The target is a GNAT family N-acetyltransferase from Hamadaea.

Target sequence: MIEIRRTTLDDWQTWKALRLNALRLAPTAYGETYANAAGADDHYWHRWWLERGDDAVRSIGYLDGVPAGQIACAEVPEFTEPLILAMWVEEDMRGTGIAGALVTDTLDWARAKGFPRIRLGVTEGNETARKLYLRHGFTSLGEFEPLHSHPDLRIEWMARDL

Starting binder: MTLSKEELEKIAKKIAEIFKKEGFEVEYYEFQEVYVKKGRLIAILIYVDGDKIVLRVFPRTKEGLM

Predicted complex (target, then binder):
Amino acid sequence: MIEIRRTTLDDWQTWKALRLNALRLAPTAYGETYANAAGADDHYWHRWWLERGDDAVRSIGYLDGVPAGQIACAEVPEFTEPLILAMWVEEDMRGTGIAGALVTDTLDWARAKGFPRIRLGVTEGNETARKLYLRHGFTSLGEFEPLHSHPDLRIEWMARDL
Amino acid sequence: MTLSKEELEKIAKKIAEIFKKEGFEVEYYEFQEVYVKKGRLIAILIYVDGDKIVLRVFPRTKEGLM
Repeated sequence: MIEIRRTTLDDWQTWKALRLNALRLAPTAYGETYANAAGADDHYWHRWWLERGDDAVRSIGYLDGVPAGQIACAEVPEFTEPLILAMWVEEDMRGTGIAGALVTDTLDWARAKGFPRIRLGVTEGNETARKLYLRHGFTSLGEFEPLHSHPDLRIEWMARDL
Repeated sequence: MTLSKEELEKIAKKIAEIFKKEGFEVEYYEFQEVYVKKGRLIAILIYVDGDKIVLRVFPRTKEGLM
């Protein structure tokens, strides 16, 4: 049974564990580095819930009660669209529908907030992630920028109407 | 001699109240953490760490999140 839960501060340790796995196992998918995150104190992790209030959502997906993946979405001043972040599914949980359920929950959040569109960035060459987003109605904006963690790589901006 | 955790927390709250009087949004949390906000660009976390009061600035930009 797949269950998506929008987190509170009480979920911070589960969130941290999933995030650290993502940064360690897929370092070119994210702007943050494993080294910075792994060295961070508890206050850094608590801030995911404390600084944003209603401007963001952070969800964990569970398969049969086991944490299987995460996704976040937040309003940022650079864009009119909210930005999907931190998308990750544990390697042994892939192909189960968790990724699609996490994306769908986030689309539902953005739609309920009244946003007409939602945005994400995908690292150039990450065809697995790109295909997932295409299946969920995202299309390329034709816009690219350097990935902060690996500046020799680029991210591709994608968006979807809500 | 060092100040107690309670004494440092009182000082941290006084620092947060200065921001509040200057028109910043201030939020208090159960972990004795204080967030100070000015619009959507900056958050400042105020907390006690051992014998210190720490102020950490977090950019609320896409790069600060990604």

Every structure and binding effect we discuss is computed, and none has been measured.

We begin with three edits to the binder: E33R in its second strand, R56I in its fourth, and M66L at its tail. The starting design, our first baseline, has no reliable placement on the target, so the old residues have no known partners. If these edits are introduced, binding is predicted to weaken. The variant cannot be placed either, leaving the loss unexplained.

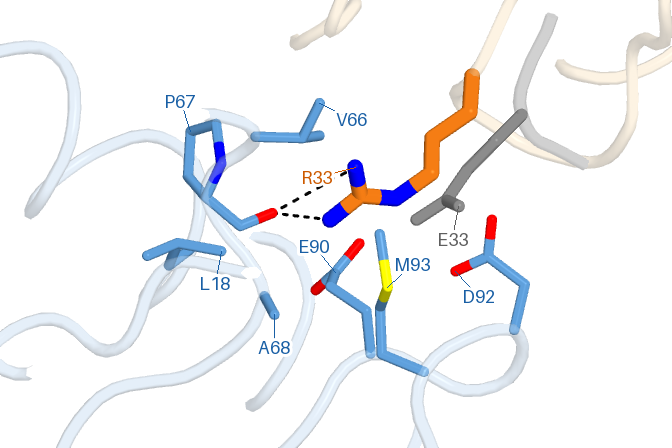
E33R, with the old binder laid onto the new pose, shows the old side chain in gray, the new in orange, and target residues including L18, E90 and D92 in blue. These views use one predicted model apiece and draw its polar contacts as dashes; some don't hold up in repeat predictions, and the text doesn't count them.

Next, Y35L replaces a second-strand tyrosine, again without known partners. With leucine in place, the target is expected to be engaged about as well as by the baseline. The pose stays uncertain, so we keep tyrosine and learn little about its role.

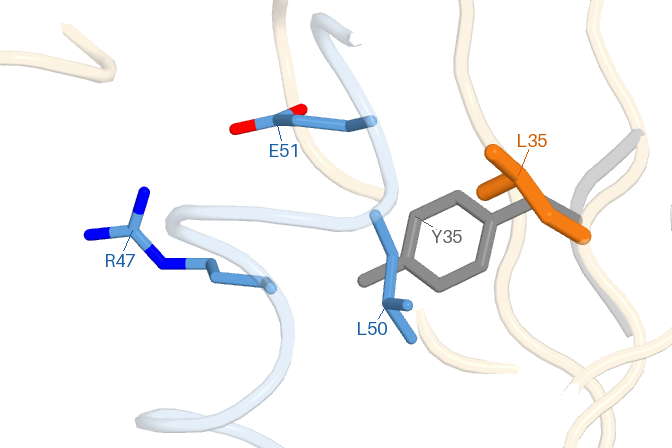
Y35L is shown with target R47, L50 and E51.

Now we combine R40L in a loop, V48T in the third strand and R56F in the fourth, none with assigned contacts. Our model suggests that together they hinder recognition of the target. Two positive charges are gone, but without a dependable pose we cannot blame any one edit.

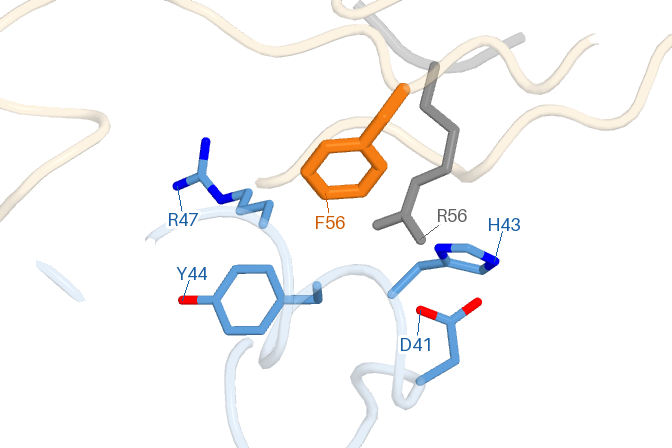
R56F is shown with target D41, H43, Y44 and R47.

L65A shortens a tail leucine whose partners we cannot yet identify. The predicted result is a looser binder than the baseline. The pose remains unresolved, though losing hydrophobic surface is a plausible cause.

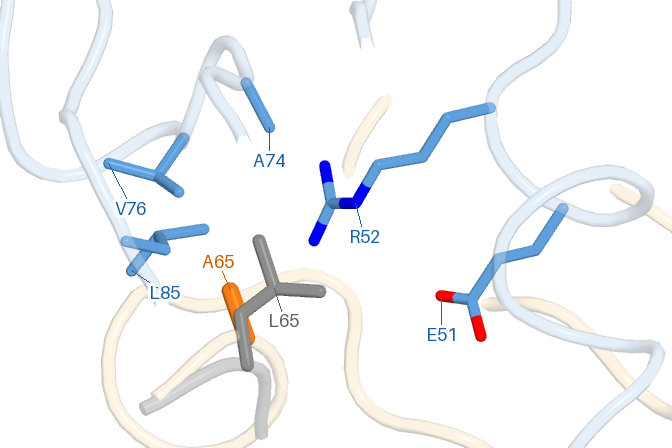
L65A is shown with target E51, R52, A74, V76 and L85.

F31A removes an aromatic ring from a binder loop, also without established contacts. If we make this edit, predicted binding stays about the same. There is still no trustworthy pose to interpret, and phenylalanine stays.

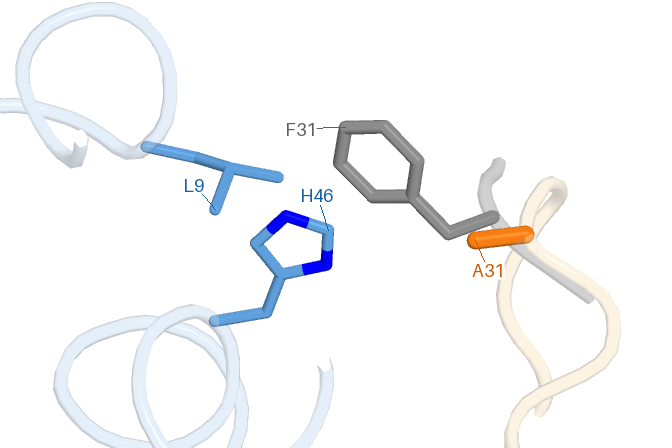
F31A is shown with target L9 and H46.

Y29K replaces a first-strand tyrosine, likewise without known partners. With lysine in place, the target is predicted to be engaged better, and this becomes the baseline. We now have a credible pose, in which K29 rests against target L50. Lysine's carbon chain may cover that leucine while its charge stays in water, although this contact hardly explains the whole change.

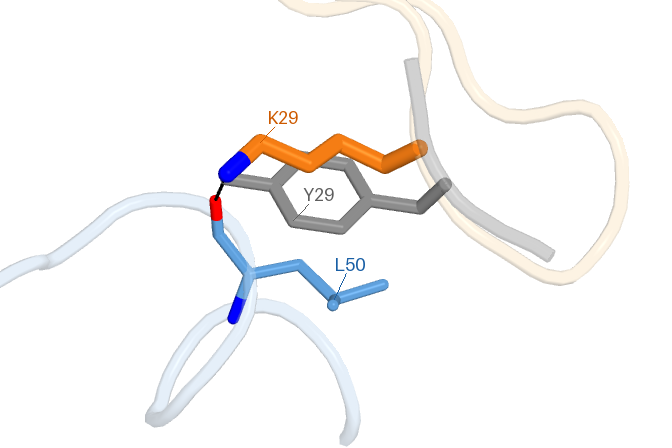
Y29K is shown with target L50.

G39N changes a loop glycine that makes no lasting contact with the target. Our model suggests that it enhances recognition, so we carry it forward alongside K29. Asparagine makes no lasting contact either. The benefit may be indirect, perhaps through the shape of the loop.

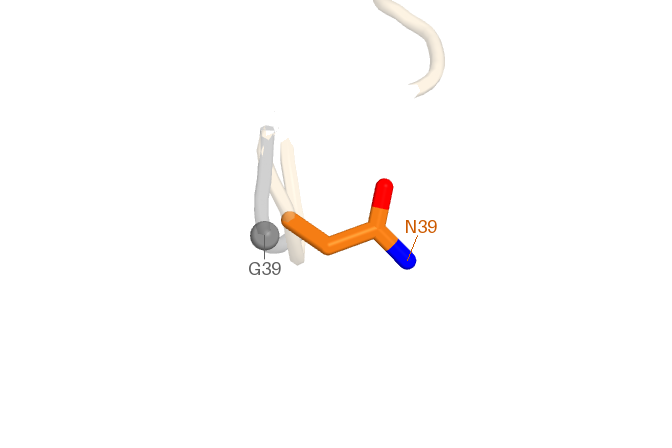
G39N is shown with no target residue close enough to draw.

Take F31W, Y35K and L65I together. In the baseline, F31 lies against target L9 and H46, Y35 against target R47, L50 and E51, and L65 against target L85. This variant likely binds more loosely, according to the prediction. It loses the reliable pose. Three packing side chains change shape at once, and any of them could spoil the fit.

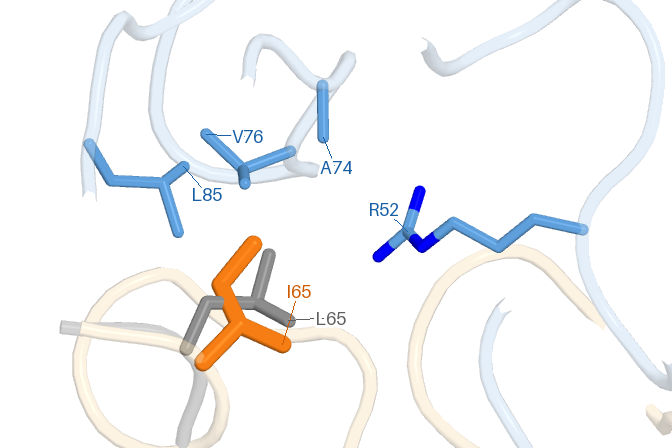
L65I is shown with target R52, A74, V76 and L85.

Next come E27V, E30Y and R60E. The binder's E27 grazes target L50, and its E30 packs against target L9 and L50. R60 forms salt bridges with target E51 and D55, and a backbone hydrogen bond with target R52, despite their like charges. If these edits go in, binding is expected to weaken. Again the pose becomes uncertain. Putting an acid beside two target acids makes R60E the natural suspect, but it is not tested alone.

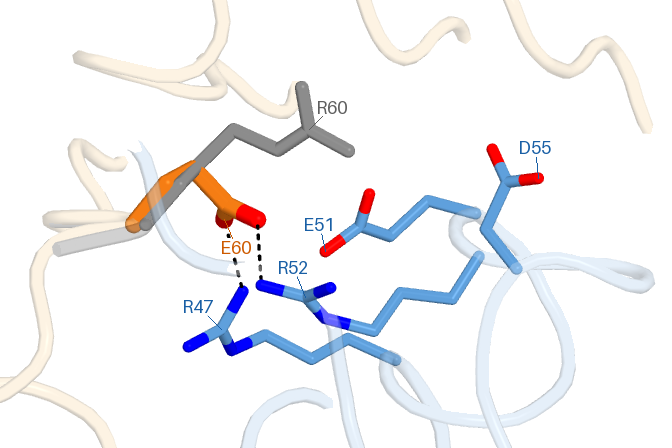
R60E is shown with target R47, E51, R52 and D55.

L41M alters a loop leucine that sits against target P77. With methionine there, predicted engagement matches the baseline, and we keep leucine. Methionine holds the same contact, while binder K37 picks up packing against target E51. Either greasy side chain appears to suit the proline ring.

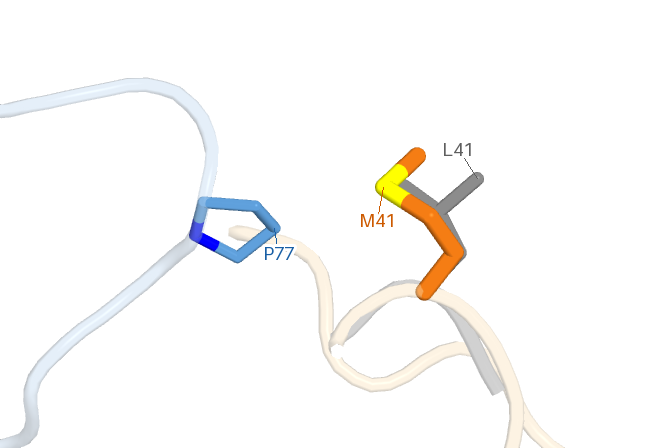
L41M is shown with target P77.

Next door, R40E replaces an arginine that hydrogen-bonds to the backbone of target V76 and leans on target P77. Our model suggests that this hinders recognition. Glutamate only brushes P77, and elsewhere binder E30 loses target L9 and L50 while binder E33 stops packing against target H46. Glutamate cannot donate arginine's hydrogen bond, and its charge probably suits this acidic target loop poorly.

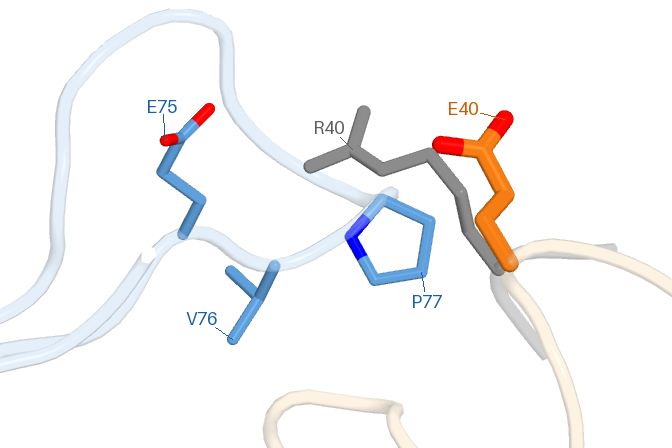
R40E is shown with target E75, V76 and P77.

Now consider I11E, E30K and E33K. I11, in the binder's helix, has no persistent target contact. E30 touches target L9 and L50, and E33 both packs against and hydrogen-bonds to target H43 and H46. The computed outcome is a looser binder. E11 stays clear of the target, K30 keeps only L9, and K33 retains the hydrogen bonds but trades packing on H46 for L50. Binder Y47 also loses its hydrogen bond to target D41. These shifts may account for the loss, though we cannot separate the edits.

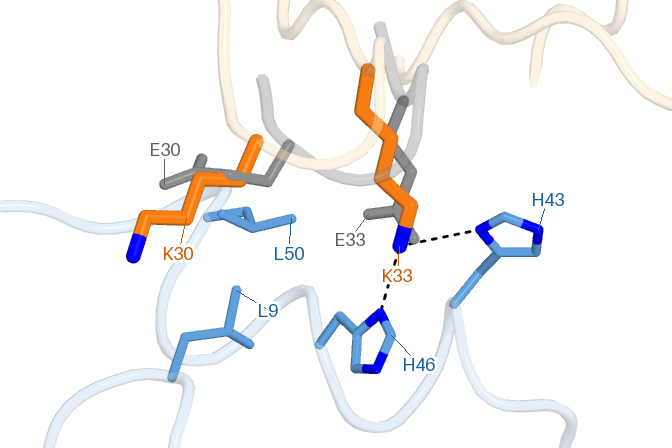
E33K and E30K are shown with target L9, H43, H46 and L50.

We return to the leucine against target P77 with L41N. If asparagine is introduced, binding is predicted to stay about the same, so the baseline stands. The new side chain scarcely reaches P77. Taken with the methionine result, this suggests that close packing from position 41 contributes little.

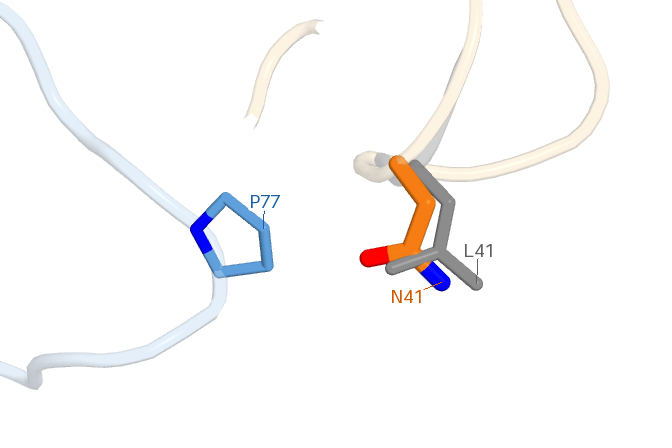
L41N is shown with target P77.

K37D replaces a second-strand lysine that hydrogen-bonds to the backbone of target E51. With aspartate in place, predicted engagement is far worse than the baseline's. No dependable pose remains. A negative charge near E51 could be repelled, and aspartate is also poorly suited to strands.

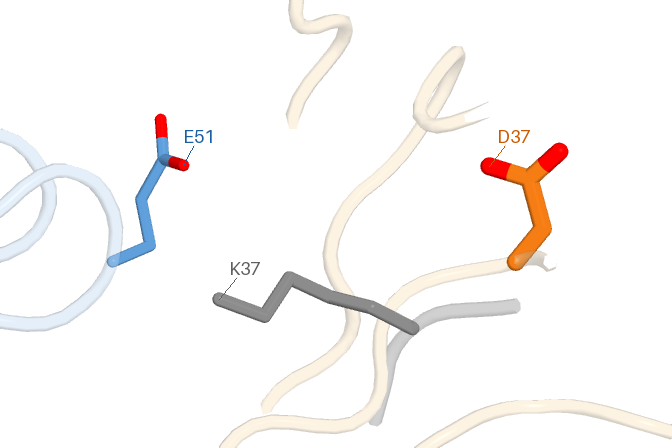
K37D is shown with target E51.

At the tail, M66I changes a methionine that packs against target L83 and W157 while its backbone hydrogen-bonds to the backbone of target G31 and E32. Our model suggests that this hinders recognition. Isoleucine keeps all those contacts, but binder E30 loses packing on target L50, and binder E33 on target H46. The local contacts offer no explanation; perhaps the branched side chain shifts how the binder sits.

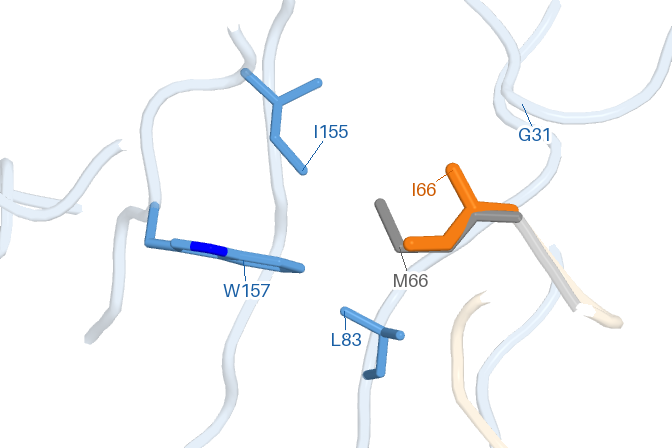
M66I is shown with target G31, L83, I155 and W157.

Now we combine I11E, K37V and R56Q. I11 has no regular target partner, K37 bonds to the backbone of target E51, and R56 forms a salt bridge with target D41. The prediction is a much tighter binder, and all three edits enter the baseline. Neither E11 nor V37 makes lasting target contact, and Q56 now hydrogen-bonds to D41. Binder Q32 gains packing against target L9 and L50, and binder V36 against L50, while binder E30 releases both leucines and F31 releases L9.

The gain may come from this repacking, perhaps helped by valine's preference for strands, but no edit is isolated. Notice that lysine's hydrogen bond at position 37 is dispensable here, so the earlier aspartate result probably reflects aspartate itself.

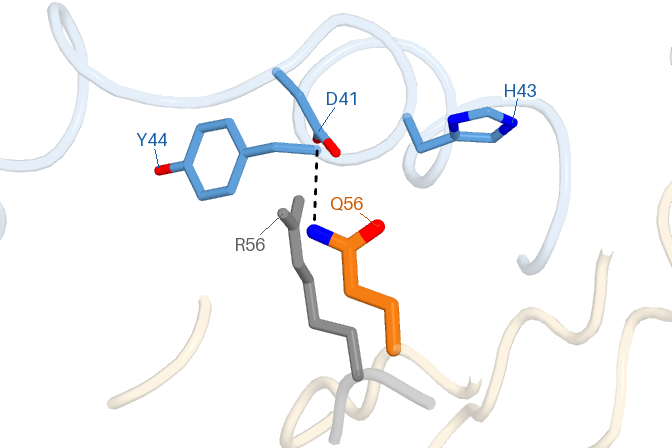
R56Q is shown with target D41, H43 and Y44.

V36A trims a second-strand valine that lies against target L50 and E51. If we make this edit, binding is expected to weaken, so valine stays. Alanine makes only glancing contact with L50, and is probably too short to cover this part of the target helix.

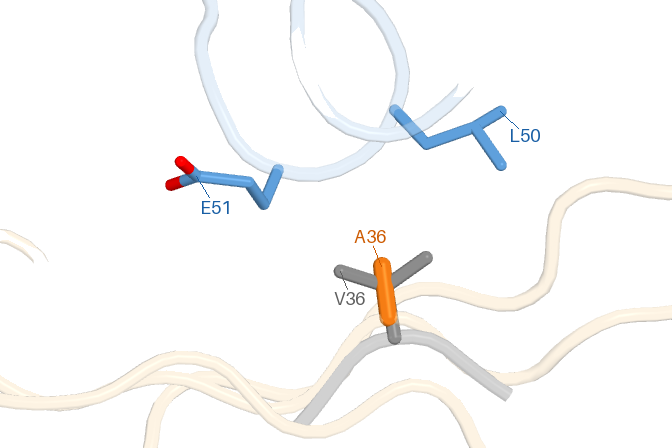
V36A is shown with target L50 and E51.

The best design overall therefore carries I11E, Y29K, K37V, G39N and R56Q. It has a confidently modelled interface and is predicted to bind far better than the start.

Final binder: MTLSKEELEKEAKKIAEIFKKEGFEVEYKEFQEVYVVKNRLIAILIYVDGDKIVLQVFPRTKEGLM

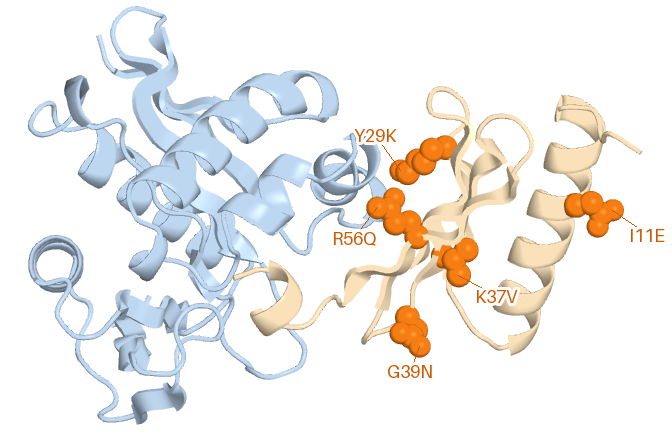
The final complex has the target in pale blue, the binder in pale orange, and the side chains that differ from the start as orange spheres.

So what does this target want? The predictions favor covering its L50 with binder K29, Q32 and V36, with more bulk than alanine at position 36. Along the same target helix, binder L45 and Y47 rest on H43, and F58 on Y44 and R47, although these binder positions are untested.

Around the target's acidic residues, the predictions favor hydrogen-bond donors and positive charge. Binder Q56 meets target D41, K38 the backbone of target E51, and R60 target E51 and D55. Binder K62 pairs with target E145, while R40 holds the backbone of target P77. At the tail, the favored residues are leucine at 65, against target L85, and methionine at 66, against target L83 and W157.

Position 41 appears tolerant, and lysine at 29 and asparagine at 39 each bring a predicted gain of their own. The predictions argue against acids at binder positions 37 and 40, and probably 60, against shrinking 36 or 65, and against isoleucine at 66.